Client: How does a binder grip a site made mostly of loops, where acidic side chains that favor water lie beside cysteines and aromatic rings? My target is a transcription factor zinc-finger domain-containing protein from Actinomycetes.

Its sequence: MLVMPAQLVCPRCEQDWVRPYRFKADGTSFLLCTECDSLWWPDEAVAVARAHFLDDVVAARLGVEGNPWSDRVWADVIEPAPDFRR

The starting minibinder, of 82 residues: SPLDEGRRLLRNYMAARSDLERDRIARQFIRLIVNLASPGKIKRLRPELREAFAILKEMREGKKPSPEEARVILDIISDLAN

Co-folded model of the target and the binder:
Amino acid sequence: MLVMPAQLVCPRCEQDWVRPYRFKADGTSFLLCTECDSLWWPDEAVAVARAHFLDDVVAARLGVEGNPWSDRVWADVIEPAPDFRR
Amino acid sequence: SPLDEGRRLLRNYMAARSDLERDRIARQFIRLIVNLASPGKIKRLRPELREAFAILKEMREGKKPSPEEARVILDIISDLAN
Repeated sequence: MLVMPAQLVCPRCEQDWVRPYRFKADGTSFLLCTECDSLWWPDEAVAVARAHFLDDVVAARLGVEGNPWSDRVWADVIEPAPDFRR
Repeated sequence: SPLDEGRRLLRNYMAARSDLERDRIARQFIRLIVNLASPGKIKRLRPELREAFAILKEMREGKKPSPEEARVILDIISDLAN
């Protein structure tokens, strides 16, 4: 059966779809809702109980306490990954 | 309380001195809301949440909410906390 590209609505806010992104530094991929910044790893169920917040994930990866965006923007760290999986 | 935190975030947002800080505080509002929202509440309050998220999207861009828009955000926090 042909699987269409995911049009999975964010289960946490229901305001937009989750979309694939990746970290620019190493290509690690994830799913992101850009309305509420909820993040899921590809091997996790896209469910409220498994949701991470983008800011927490980025801060941990960069070793930053608090706001990772005080001196950088999203495009410095992440980018869309529209075909990271079929 | 969640409403007290919402009022604190609003004060901090209105006092913020940069668009970057306003964006950060708007994301904290969103975080508060989604942490309060259970699946049942999301379905029941979907129209109200849509309105609140529309306002918060503008706030992330640095647009200060009107008094009525601020009330919408605080009301949804109160409704979700109950």

Consultant: It must replace the water it displaces with suitable contacts. This binder approaches with helices 2 and 3. The structures and binding effects I describe, however plausible, are computed rather than measured. Each variant is made from, and compared with, the best design so far, called the parent.

Client: Does binding survive R31F with N35A intact?

Consultant: No, predicted binding weakens sharply. On helix 2, R31 forms a salt bridge with target D56, N35 hydrogen-bonds to target R12, and both rest against target F53. Neither replacement can keep those polar bonds, which may explain why the variant has no reliable docking position.

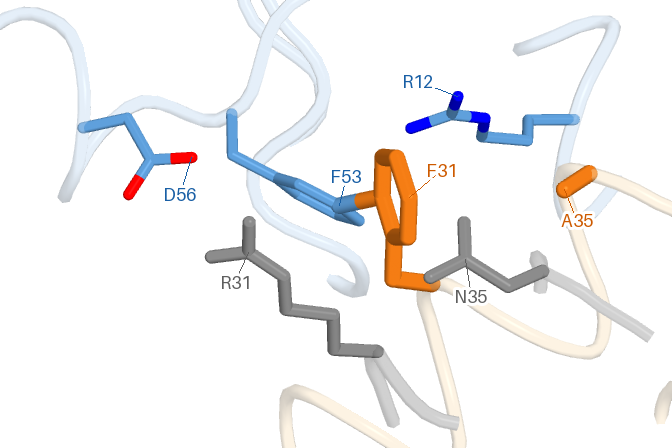
R31F and N35A near target R12, F53 and D56, with old side chains gray, new ones orange and target residues blue. Only one of the repeated predictions is pictured each time, with dashes for its possible hydrogen bonds; some don't hold up in repeat predictions, and the text doesn't count them.

Client: Claim: the R50N variant is a better binder than the parent. Agree or disagree?

Consultant: Disagree; it is predicted to bind worse than this parent. R50, on helix 3, only grazes target E14 and Q15, yet with asparagine the binder's placement becomes uncertain. Such faint contacts don't explain the result.

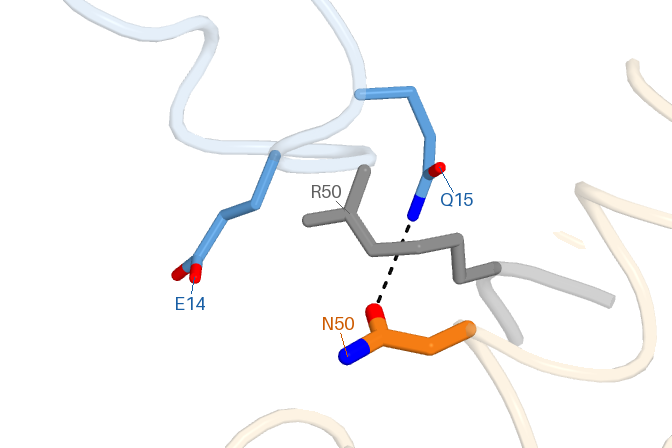
R50N beside target E14 and Q15.

Client: Tell me whether R46Y with R60D affects binding.

Consultant: It seems to: predicted binding weakens greatly, and the docking is unclear. On helix 3, R46 pairs with target E14, while R60 pairs with target D37 and hydrogen-bonds to the backbone of target T34. Removing positive charges and adding a negative one probably suits this acidic surface poorly.

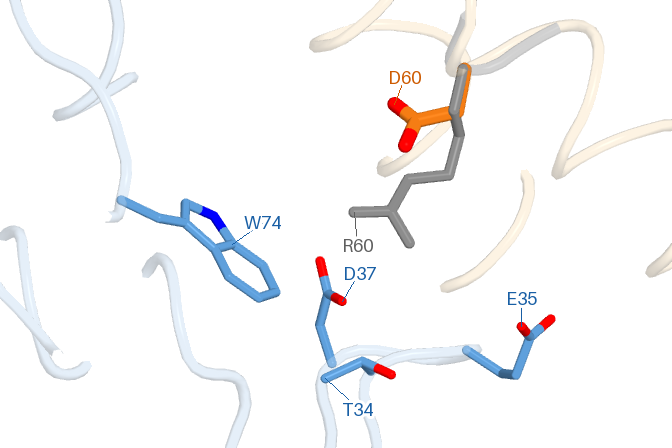
R60D, overlaid on the parent's pose, near target T34, E35 and D37.

Client: Does binding survive I42E with F53V?

Consultant: No, it is expected to be far weaker, with no dependable arrangement of the complex. On helix 3, I42 lies against target E14, and binder F53 covers target C13 and Q15. Glutamate could repel the neighboring acid, and valine may be too short to replace the ring.

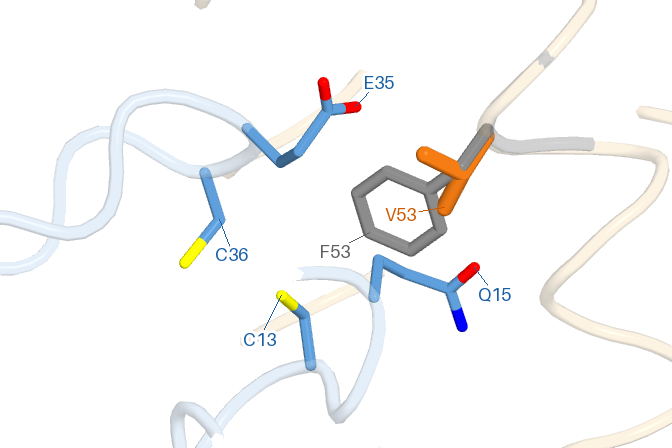
Binder F53V, overlaid on the parent's pose, near target C13 and Q15.

Client: Claim: R24F with L49Y makes a better binder. Do you agree?

Consultant: Yes, it is predicted to bind far better and becomes the parent. On helix 2, F24 keeps the arginine's contact with target N67. On helix 3, L49 hardly reaches target Q15, whereas Y49 lies against target C13 and Q15 and hydrogen-bonds to the C13 backbone. Binder V34 also gains contact with target C13, although R60 loses its salt bridge. Tyrosine plausibly anchors that loop, but either mutation could supply the gain.

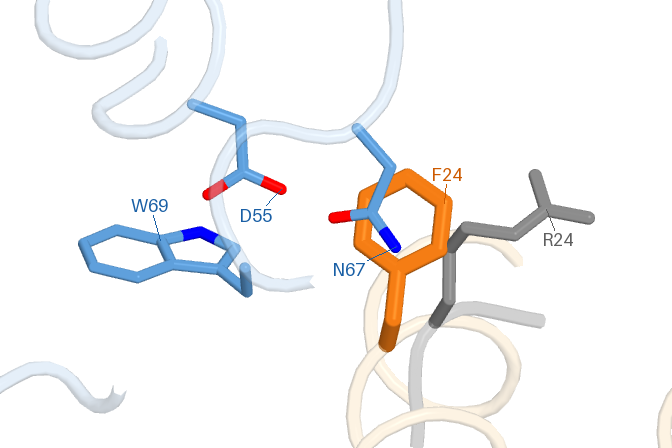
R24F near target D55, N67 and W69.

Client: Does Q28Y with P39Y affect how the binder binds?

Consultant: It seems to: modelled binding is much weaker. Q28 on helix 2 skims target D55, and P39 on helix 3 skims target E14. Neither tyrosine finds a lasting partner. Binder F24 gains contact with target D55 while I42 leaves target E14, suggesting that the added bulk shifts the fit.

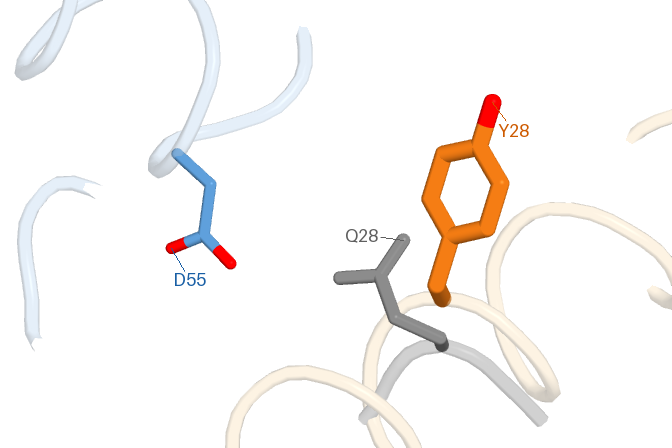
Q28Y beside target D55.

Client: Does binding come through N35T with K57R intact?

Consultant: Yes, and it is predicted to improve, so both mutations carry forward. On helix 2, T35 gives up the hydrogen bond to target R12 and only brushes target F53. On helix 3, K57 scarcely meets target E35 in the parent, but R57 lies against it, forms a salt bridge with it and hydrogen-bonds to target Q15. Binder V34 also reaches target C36. Arginine's broad charged tip may bridge partners that lysine cannot.

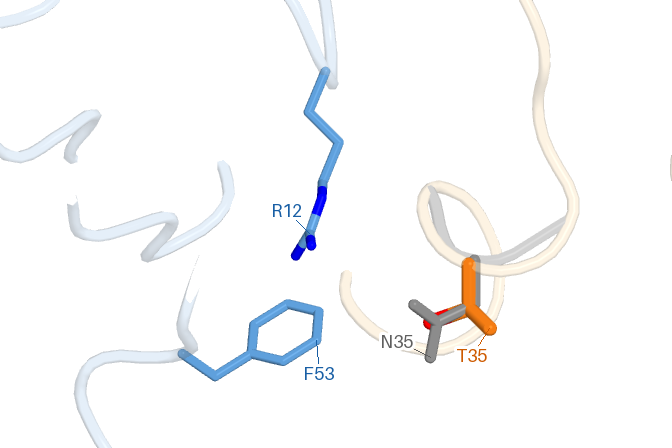
N35T near target R12 and F53.

Client: Claim: I30L with F53I beats the parent. Agree or disagree?

Consultant: Disagree; predicted binding is far worse. L30 on helix 2 touches target C36 just as isoleucine does. Binder I53, however, trades the ring's packing against target C13 and Q15 for glancing contacts with target Q15 and E35, and Y49 loses its backbone hydrogen bond. The missing ring is a plausible cause, though it isn't isolated.

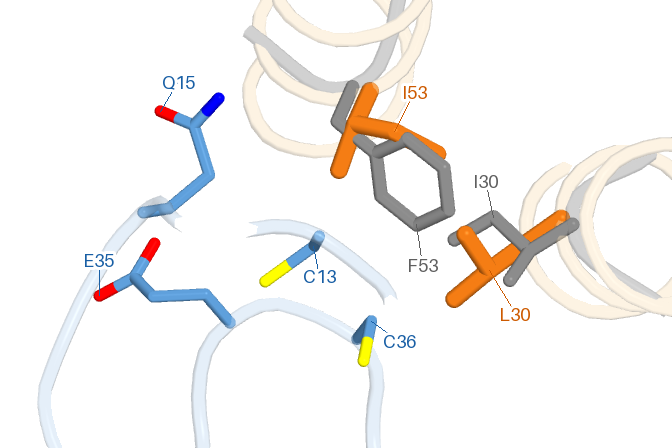
Binder F53I and I30L near target C13, Q15, E35 and C36, with the parent overlaid on the new pose.

Client: Tell me whether Y49W with R60S changes binding.

Consultant: It seems to: computed binding drops steeply. Binder W49 keeps the packing and hydrogen bond at target C13 but loses target Q15. Binder S60, probably too short, no longer reaches the backbone of target T34. Binder V34 and I42 also lose packing, so the disturbance extends beyond the mutations.

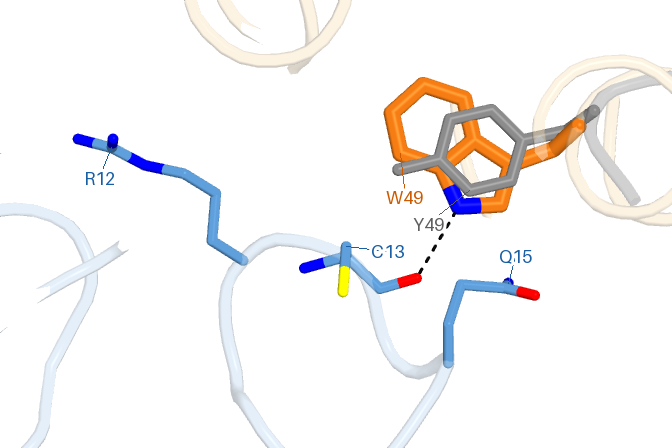
Y49W near target R12, C13 and Q15.

Client: Does binding survive M14F with F24L intact?

Consultant: No, it weakens greatly in the prediction. Position 14, on helix 1, has no persistent target contact either way. Binder F24 rests against target N67 and W69 in this parent, while L24 merely brushes them. A flat ring may cover that patch better, although M14F could also disturb the binder's fold.

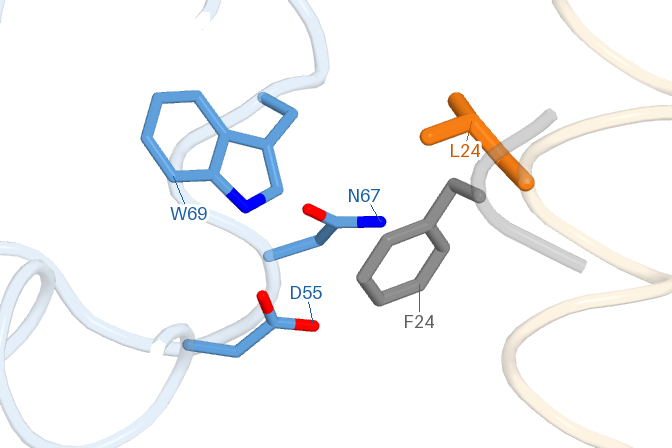
F24L near target D55, N67 and W69.

Client: Suppose I claim that V34W with F53Q binds better than the parent.

Consultant: I disagree; it is predicted to bind far worse, with no trustworthy placement. V34, on helix 2, nestles among target R12, C13, C36 and F53, where tryptophan is probably too large. Glutamine meanwhile removes the binder ring that covers target C13 and Q15.

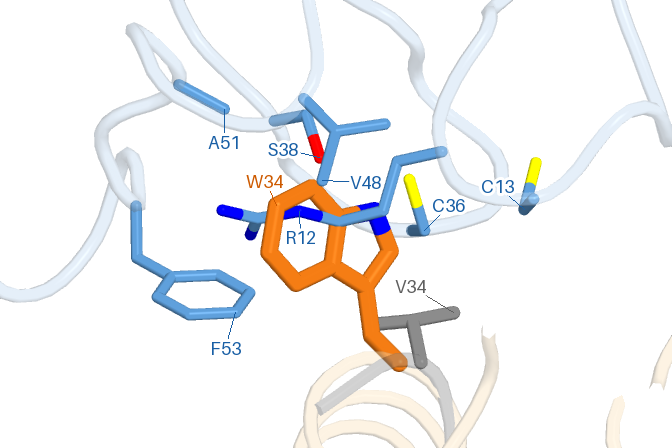
V34W, overlaid on the parent's pose, among target R12, C13, C36 and F53.

Client: Tell me whether P67A affects binding.

Consultant: It doesn't appear to; predicted binding is about equal, and the parent stays. Neither proline nor alanine at this helix 4 position keeps contact with the target, which fits the neutral result.

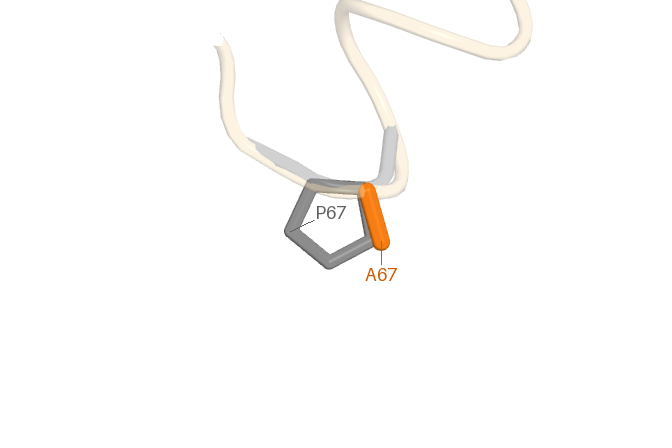
P67A, with no target residue close enough to show.

Client: Does binding withstand R27F with I42D?

Consultant: No, it is expected to weaken severely, and the binder's position is unresolved. R27, on helix 2, pairs with target D37 and leans against target W74. Phenylalanine cannot keep that salt bridge, and aspartate puts a negative charge where I42 meets target E14. Both plausibly spoil the charge match.

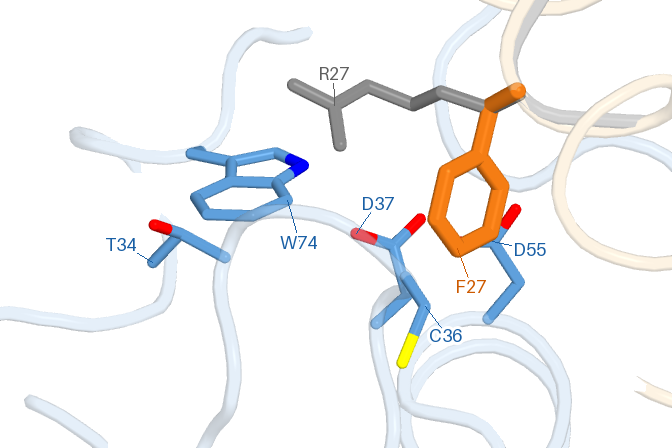
R27F, overlaid on the parent's pose, near target D37, D55 and W74.

Client: Claim: the R57S variant is the better binder. Agree or disagree?

Consultant: Disagree; it is modelled as far worse. Serine loses the hydrogen bond to target Q15 and the salt bridge to target E35, which it now only grazes. Binder R60 regains its bridge to target D37, but F24 and V34 lose some packing. This lone mutation shows that R57 matters, probably through both reach and charge.

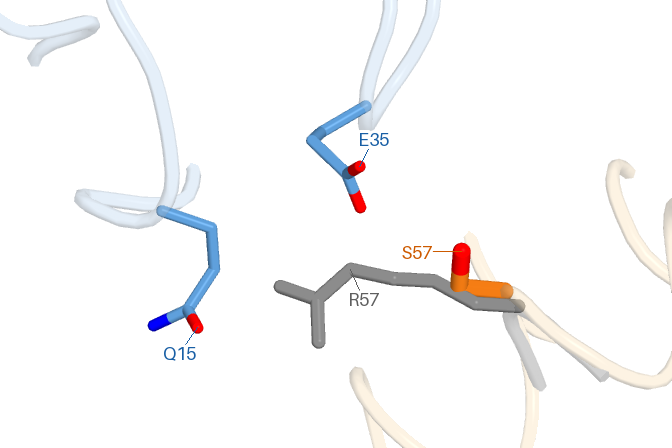
R57S beside target Q15 and E35.

Client: Does F24I with R31D have any effect on binding?

Consultant: It seems to: predicted binding is much weaker, with no convincing docked arrangement. Isoleucine removes the ring lying against target N67 and W69. Aspartate reverses the charge of binder R31, likely turning its attraction to target D56 into repulsion.

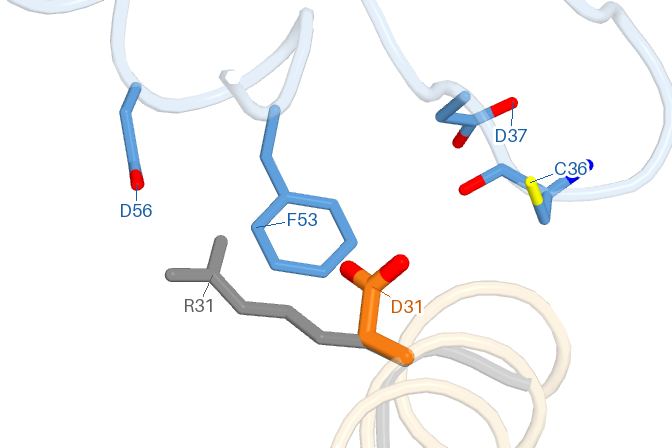
R31D, overlaid on the parent's pose, near target F53 and D56.

Client: Does binding survive R31K with F53Y intact?

Consultant: No, the prediction is far weaker. Binder K31 retains the contacts with target F53 and D56, and binder Y53 still covers target C13 and Q15, so the direct contacts don't explain it. Elsewhere, binder Q28 gains a hydrogen bond to target D55, but V34, I42 and Y49 lose packing, hinting that even similar side chains can shift the fit.

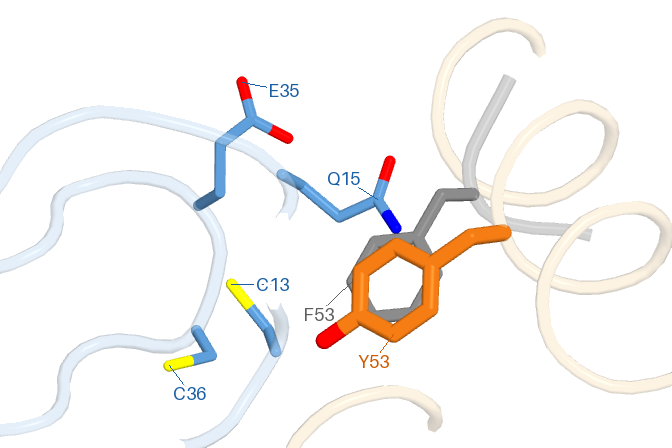
Binder F53Y near target C13, Q15, E35 and C36.

Client: Claim: V34D improves on the parent. Do you agree?

Consultant: No, it is predicted to bind far worse and cannot be placed reliably. Valine fits against target R12, C13, C36 and F53. Burying a carboxylate there probably costs too much lost hydration, even with an arginine nearby.

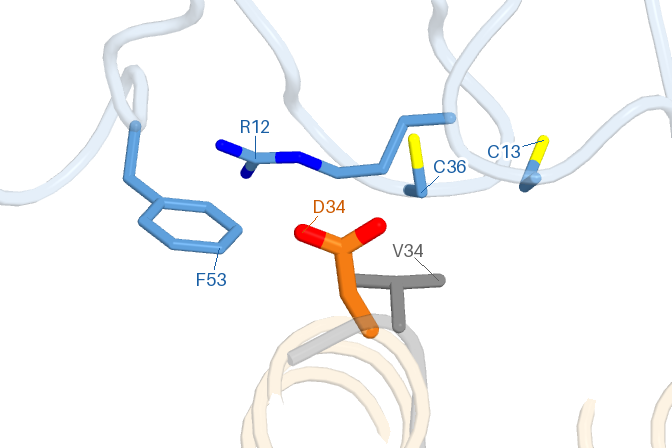
V34D, overlaid on the parent's pose, among target R12, C13, C36 and F53.

Client: Tell me whether L20T with F24L affects binding.

Consultant: It seems to: computed binding falls a long way. L20, on helix 2, skims the target from W69 to V73, and threonine loses that touch. Binder L24 keeps target W69 but loses N67, and binder Y49 loses its hydrogen bond. This again suggests a role for the ring at 24, although F24L never appears alone.

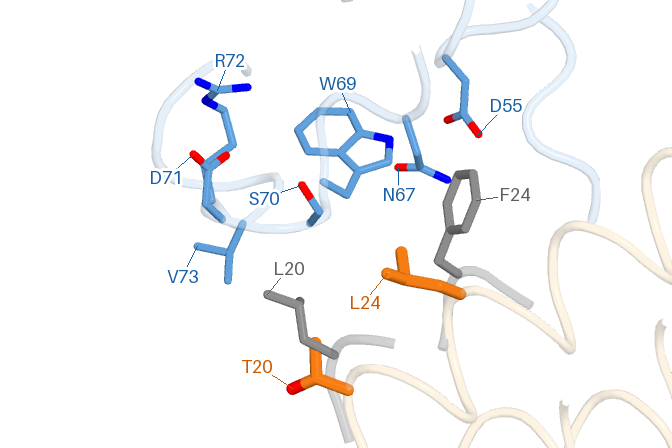
F24L and L20T near target N67, W69, S70 and V73.

Client: Does binding survive R50N in the present parent?

Consultant: Yes, and it is predicted to improve, so the mutation is kept. Binder R50 only brushes target Q15, whereas N50 hydrogen-bonds to it. The same mutation is unfavorable in the starting design. Perhaps binder Y49 and R57, which now also touch target Q15, hold it where the short amide can reach. A mutation's value can depend on its neighbors.

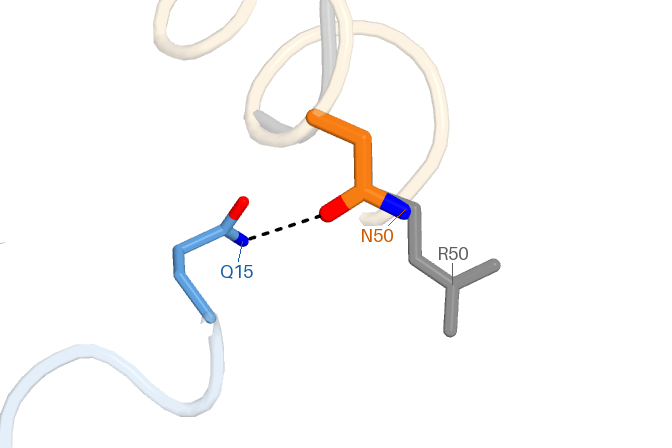
R50N beside target Q15.

Client: Which design is best overall?

Consultant: That variant, carrying R24F, N35T, L49Y, R50N and K57R. It is predicted to bind far better than the start, with a confidently modelled interface.

Its sequence: SPLDEGRRLLRNYMAARSDLERDFIARQFIRLIVTLASPGKIKRLRPEYNEAFAILREMREGKKPSPEEARVILDIISDLAN

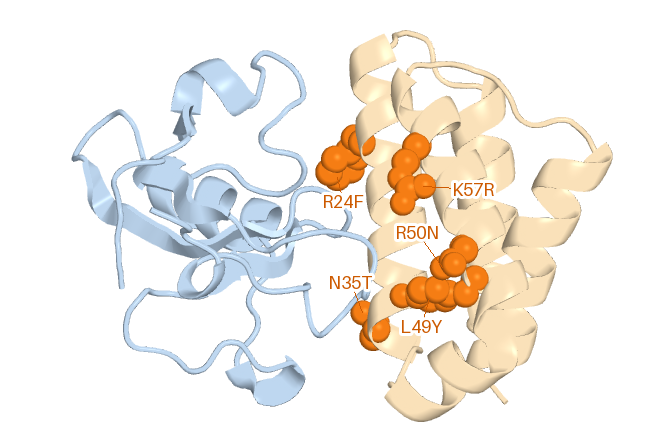
The final complex, with the target pale blue, the binder pale orange and side chains that differ from the start as orange spheres.

Client: What does this target want from a binder?

Consultant: The predictions favor a closely fitted nonpolar center. Binder I30 and a compact V34 sit against target C36, and V34 and the binder's F53 cover target C13. Around them, the favored design has phenylalanine at 24 against target N67 and W69, isoleucine at 42 against target E14, and tyrosine at 49 bonding to the backbone of target C13. Asparagine at 50 suits target Q15 once the other mutations are present.

They also favor long, positive side chains facing the acids: binder R27 for target D37 and D55, R31 for target D56, R46 for target E14, and R57 for target E35, with R60 reaching the backbone of target T34. The evidence is clearest at binder positions 34, 50 and 57, since the other interface mutations come in pairs. The predictions argue against adding acids to this face, shortening those arginines, replacing the rings with smaller side chains, or putting charge or bulk at 34. Even conservative swaps near the center call for caution.